A phenylalanine sits on a loop of CopC, a periplasmic copper homeostasis protein from Oxalobacteraceae, with a methionine and several lysines on nearby strands. This patch is the target site for a 93-residue helical minibinder.

Target sequence: MALLLTLASATGGAWAHAALQSASPAASAVLAKAPKEIRLSFNEAVEGPFSKIALSDAQHAAVALPAVQLDAKNPKVMTVAVPPLKPGTYQVQWSTMTRDGHKTKGQYSFQVK

Starting binder sequence: SAADDEEYNAEISKYMKVLRAAIEAIAKTKDPELKKEFKRVATDVIKFGQDLLNTFDEKGIEAFRELVAKSPKEIAYFAEQYPKIKEFLRENQ

This is the structural model for those sequences.
Amino acid sequence: MALLLTLASATGGAWAHAALQSASPAASAVLAKAPKEIRLSFNEAVEGPFSKIALSDAQHAAVALPAVQLDAKNPKVMTVAVPPLKPGTYQVQWSTMTRDGHKTKGQYSFQVK
Amino acid sequence: SAADDEEYNAEISKYMKVLRAAIEAIAKTKDPELKKEFKRVATDVIKFGQDLLNTFDEKGIEAFRELVAKSPKEIAYFAEQYPKIKEFLRENQ
Repeated sequence: MALLLTLASATGGAWAHAALQSASPAASAVLAKAPKEIRLSFNEAVEGPFSKIALSDAQHAAVALPAVQLDAKNPKVMTVAVPPLKPGTYQVQWSTMTRDGHKTKGQYSFQVK
Repeated sequence: SAADDEEYNAEISKYMKVLRAAIEAIAKTKDPELKKEFKRVATDVIKFGQDLLNTFDEKGIEAFRELVAKSPKEIAYFAEQYPKIKEFLRENQ
């Protein structure tokens, strides 16, 4: 919900679970060119060894991806290389673990023309 | 379920604390043998944590509980190592 996107307003509390702040490709994006990576940015640092990104096509067939990596400069960002994708709709499923052990997951889709 | 997720998170958080401490200790250690020991703790806790996560994700809470119950040596090792690493960190601030 849009109100959760302003969560930093009053408290700055330590009780927040990792929330996805941005994605590339973006949710519901329609891309002219297939992406070479998926890049997810969170509101707090995540543990790469305990985080996952999965990708599936419109037939729910898995697209094999390597293990996620944390961005070398920013532990709030995880990335994964993406093989060449055919035109179609793809679903991204992600899960993270924060440094205090809280698991968070989500999903979104994008399209390649 | 939410209750299953909370049980999983409570258990896994113990090992995340060990991992965080080991990583910090690796960064602060100048003794190569001690650094090697901290790296082993970090490696071992990552392997165990990944096994716990994958078991919970793939097979659910009952399989997760069974894995925990079958892993007393690993759990004891991390429970022993954590306070030693924390003491090292206090002494090397």

All structures and binding effects here are computed, not measured, and may be mistaken.

The binder initially faces the site with helix 1 (Y8, N9, I12, M16, L19, R20) and helix 2 (Q50, L53, N54, D57). Substitutions are always in the binder, and each mutant is compared with the parent sequence, meaning the best design so far.

What would you expect I12→V + R20→P to do to binding? Probably weaken it. In the parent sequence, I12 rests against target M97 and G101, and R20 lies against the similarly charged target R99. The mutant cannot be placed reliably on the target. Proline may disrupt helix 1 and valine may fall short of its partners, but their effects cannot be separated.

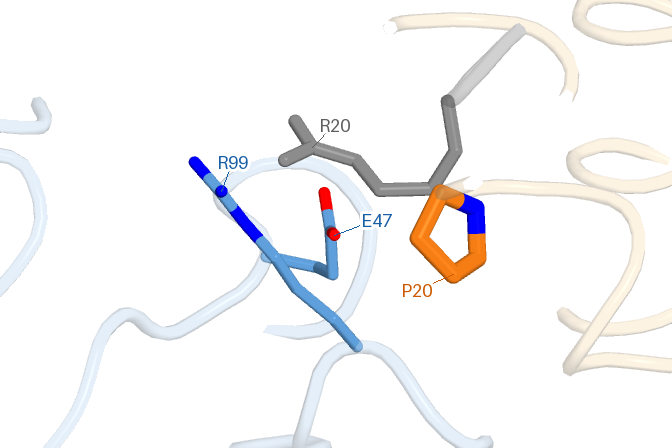
R20→P near target E47 and R99, with the old side chain in gray, the new one in orange and target residues in blue. Each close-up shows one of several predicted models, with close polar atoms joined by dashes; only those that persist from model to model count as bonds in the text.

Is binding preserved, improved or reduced following I23→R + G49→M? Improved, by prediction. On helix 1, I23 has no consistent partner, whereas arginine forms a salt bridge with target E47. On helix 2, G49 only grazes target F50, whereas methionine packs against the ring. Binder I46 also gains contact with that ring, while Y8 and R20 loosen against target M97 and R99. Either substitution could supply the gain, and both enter the parent sequence.

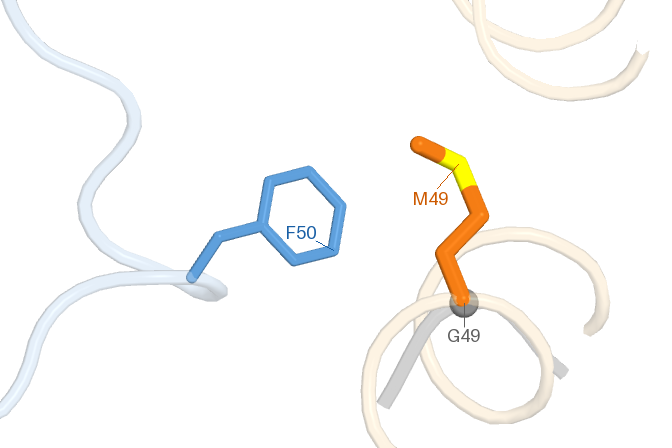
G49→M beside target F50.

Is M16→K harmful or helpful to the complex? It is predicted to be very harmful. M16, on helix 1, nestles among target F50, M97 and G101, and with lysine no dependable binding arrangement emerges. Burying a charge in this largely nonpolar spot is the likely cost.

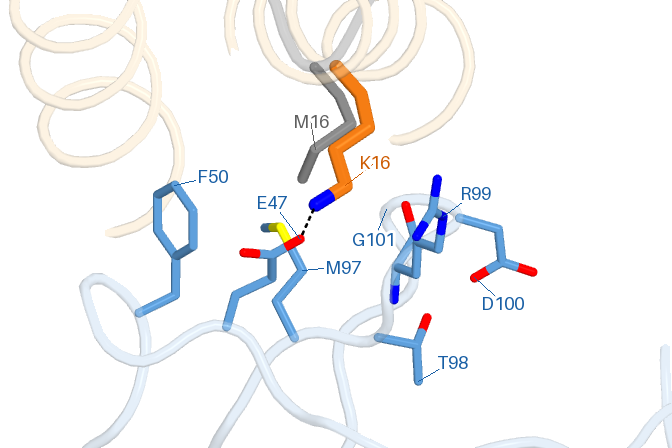
M16→K among target E47, F50 and the stretch from M97 to G101.

Does N54→E strengthen the binder's hold on the target? No, predicted binding stays roughly where it was. N54, on helix 2, hydrogen-bonds to target K52, while glutamate finds no lasting partner despite its complementary charge. The hydrogen bond therefore seems to contribute little. The parent sequence keeps N54.

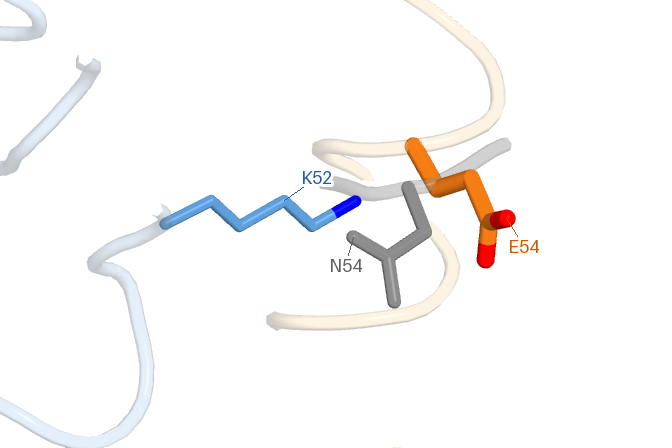
N54→E near target K52.

Assume D57→Q is introduced. Is binding predicted to drop? Yes, it is. D57, on helix 2, forms a salt bridge with target K103. Neutral glutamine merely brushes target S95 and K103, and binder M16 loses its packing against target F50. The charge pair appears to be given up with little in return.

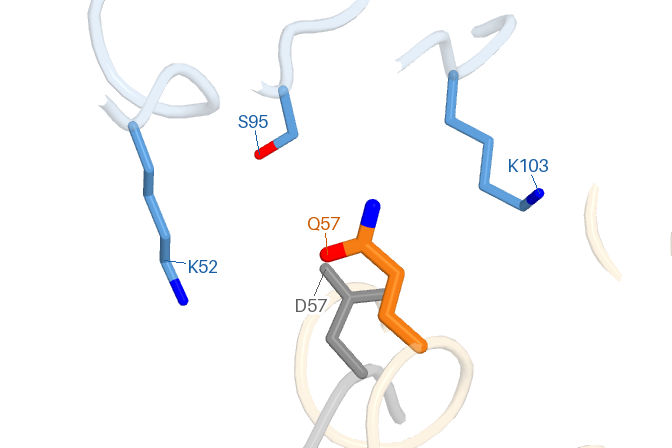
D57→Q with target K52, S95 and K103.

Can you order D57→M without worrying about losing binding? Yes, binding is expected to hold steady. The salt bridge goes again, but methionine lies along target K103 and K105, and binder D5 picks up a salt bridge to target K103. These contacts may compensate, although binder I46 slips off target P49. With no net gain, D57 stays.

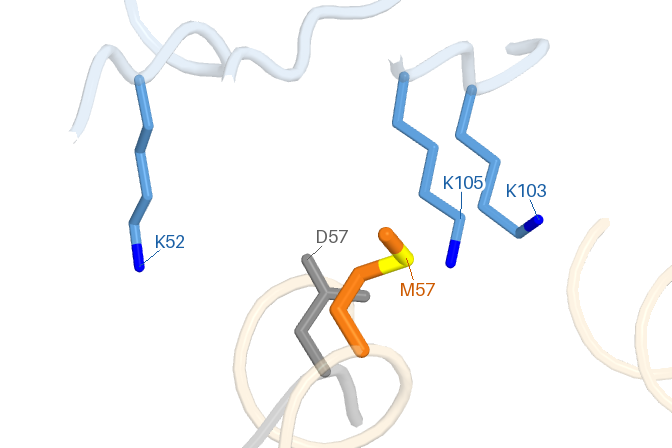
D57→M with target K52, K103 and K105.

What, if anything, should R20→Q + Q50→I do to binding strength? The prediction is a large loss. R20 now only skims target R99 and D100, while binder Q50, on helix 2, hydrogen-bonds to the backbone of target P49 and packs against target P49 and F50. The mutant has no trustworthy docked position. Isoleucine's side chain cannot make that hydrogen bond, a plausible cause, though R20→Q may share the blame.

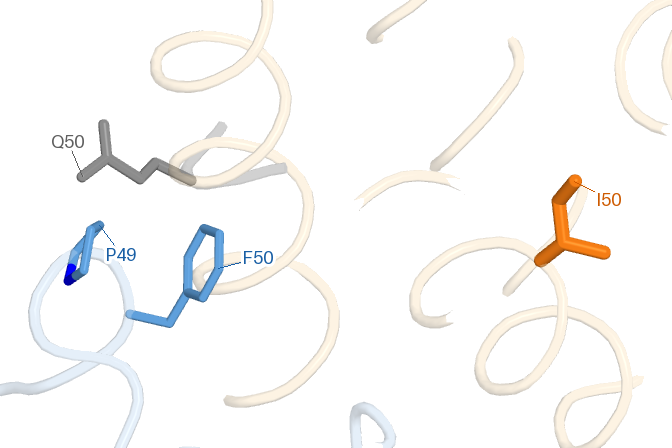
Q50→I near target P49 and F50, with the mutant laid onto the parent sequence's pose.

Does Q50→V + N54→E preserve, improve or reduce binding? It sharply reduces predicted binding. The parent sequence hydrogen-bonds to target P49 and K52 from these positions, and the mutant's placement is uncertain. Since N54→E alone is roughly neutral, suspicion falls on valine, which is shorter than glutamine and lacks its amide.

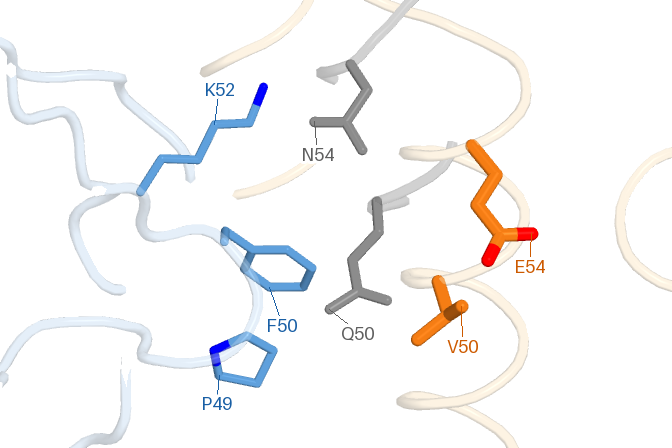
Q50→V + N54→E near target P49, F50 and K52, with the mutant laid onto the parent sequence's pose.

Does I46→L help or harm the complex? It harms the modelled complex badly. I46, on helix 2, sits against target P49 and F50, and leucine leaves no convincing bound arrangement. The side chains differ only in branching, so shape may matter, but the contacts do not explain so large a loss.

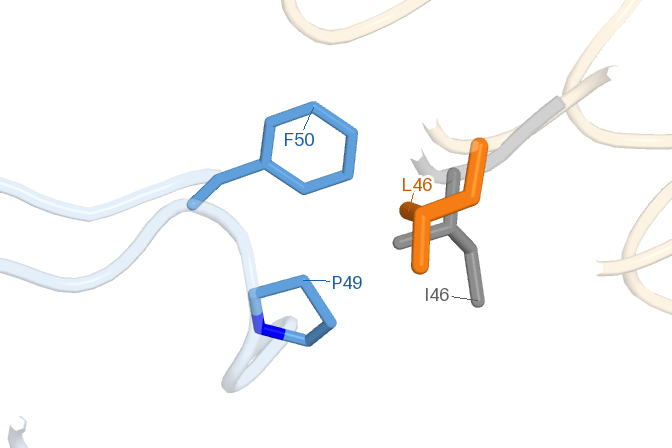
I46→L beside target P49 and F50.

Does L19→I tighten the binder's grip? No, computed binding is about the same. Either side chain reaches target F50 from helix 1. Binder M16 and M49 gain packing on target R99 and M97 respectively, perhaps offset by binder R23 approaching the positive charge of target R99. The parent sequence keeps L19.

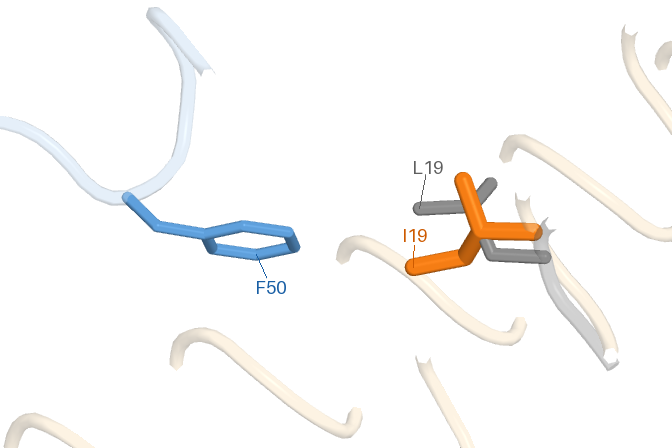
L19→I beside target F50.

Suppose R20→Y + M49→Y is introduced. Is binding predicted to drop? Yes, steeply. R20 has only glancing contact with target R99 and D100, while M49 packs against target F50. With the tyrosines, the binder has no reliable seat. A rigid ring may not fit where flexible methionine does, but neither substitution is tested alone.

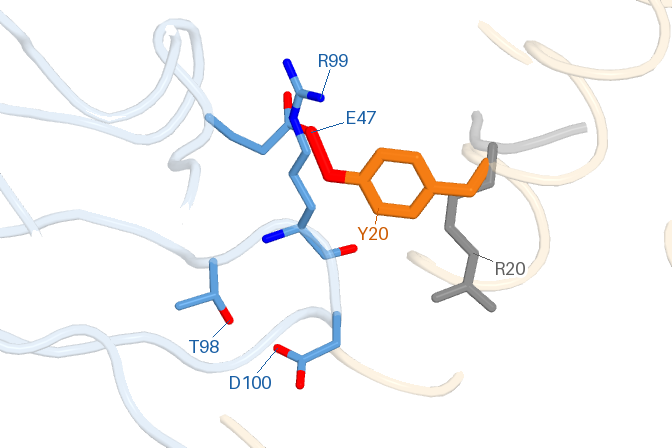
R20→Y near target E47, T98, R99 and D100.

Is Y8→F safe to order without losing binding? Yes, binding is expected to improve. Y8, on helix 1, hardly reaches target M97 and K103, whereas phenylalanine packs against them. Binder I12 also gains contact with target G101, and M16 with target R99. Removing the hydroxyl may let the ring settle closer to these side chains. F8 joins the parent sequence.

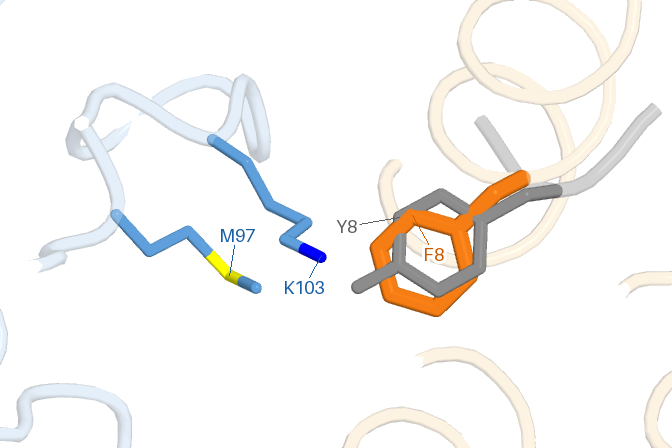
Y8→F beside target M97 and K103.

What would you expect of D57→Y? Probably much weaker binding. In the current parent sequence, D57 forms salt bridges with target K52 and K103. Tyrosine only leans on K103, and binder F8 loses its packing against target M97. Given that methionine is tolerated here in an earlier parent sequence, the ring's bulk probably matters along with the lost charge.

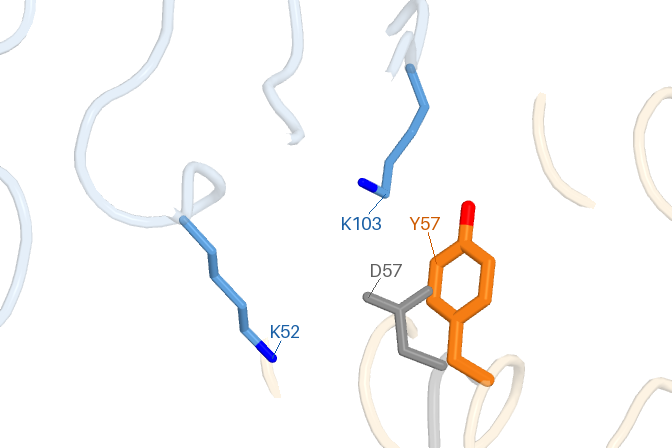
D57→Y near target K52 and K103.

Is binding preserved, improved or reduced after Q50→K + P83→E? Reduced, according to the prediction. Lysine packs against target P49 and F50 but lacks glutamine's hydrogen bond to the P49 backbone. Position 83, on helix 4, has no consistent target contact before or after. The missing bond is the likelier cause, though an indirect effect of E83 remains possible.

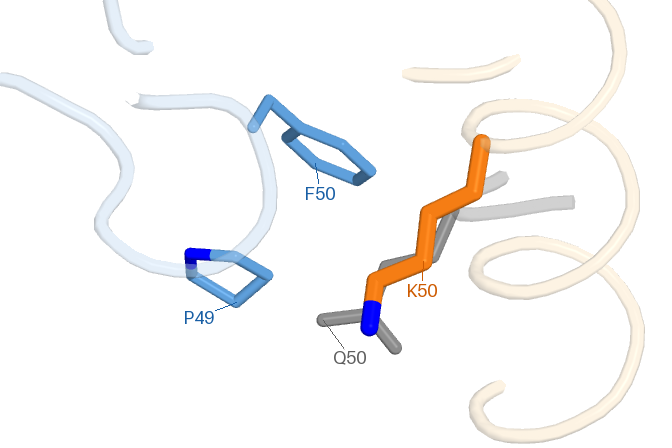
Q50→K beside target P49 and F50.

Is L53→D harmful or helpful to the complex? It is predicted to help. L53, on helix 2, packs against target F50, M97 and K103. Aspartate trades that packing for salt bridges with target K52 and K103, which binder D57 also engages. This position borders both nonpolar and positive surface, and charge pairing seems to suit it better. D53 is carried forward.

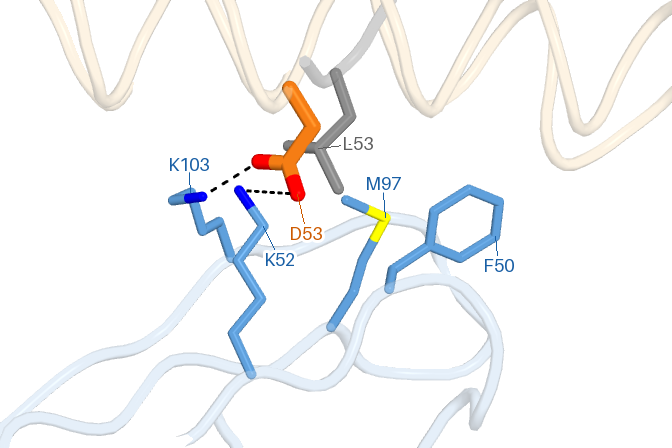
L53→D among target F50, K52, M97 and K103.

Does D53→L + N54→D strengthen the binder's hold? No, predicted binding gets far weaker. Leucine returns to target F50 and M97, giving up the salt bridges to target K52 and K103. D54 turns a hydrogen bond with target K52 into a salt bridge, while binder N9 loses its hydrogen bond to the backbone of target K103. Undoing L53→D presumably explains part of the loss, and a charge next door appears to be no replacement.

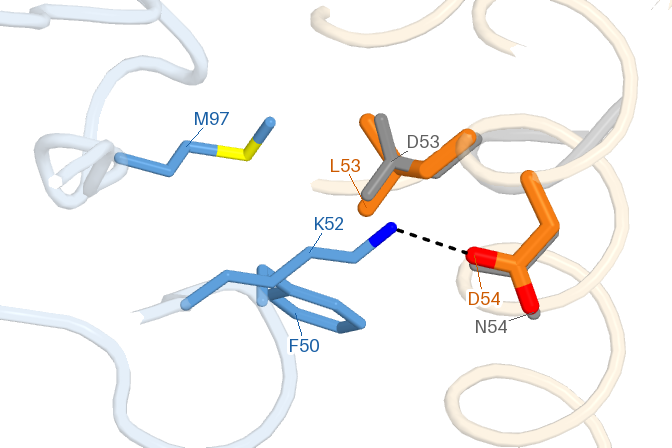
D53→L + N54→D near target F50, K52 and M97, with the old binder laid onto the new pose.

The best design overall carries Y8→F + I23→R + G49→M + L53→D. It is predicted to bind far better than the start, and its interface is modelled with confidence.

Final binder sequence: SAADDEEFNAEISKYMKVLRAAREAIAKTKDPELKKEFKRVATDVIKFMQDLDNTFDEKGIEAFRELVAKSPKEIAYFAEQYPKIKEFLRENQ

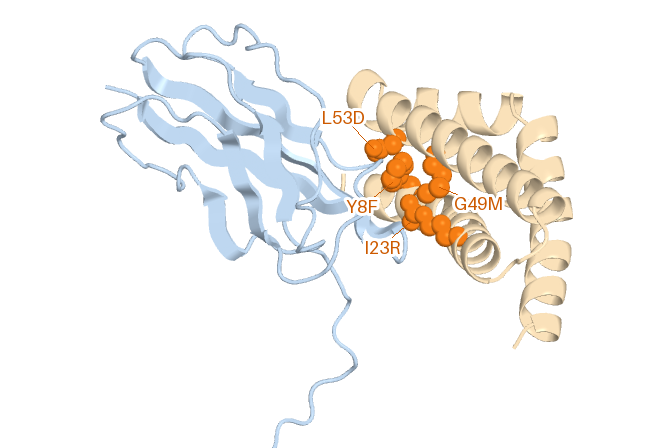
The final complex, with the target in pale blue, the binder in pale orange and side chains that differ from the start as orange spheres.

The predictions favor a binder that surrounds target F50 with nonpolar side chains at M16, L19, I46 and M49, and covers target M97 with F8, I12 and M16. Position 19 accepts leucine or isoleucine, whereas position 46 strongly prefers isoleucine. Amides at binder N9 and Q50 hydrogen-bond to the target's backbone.

Around that core, they favor complementary charges: binder D53 and D57 facing target K52 and K103, R23 facing target E47, and R20 facing target D100. They argue against lysine at binder position 16, glutamine or tyrosine at 57, and moving the acid from 53 to 54. Replacing binder Q50 or R20, shortening I12, or placing tyrosine at 49 also looks risky, though that evidence comes only from paired substitutions.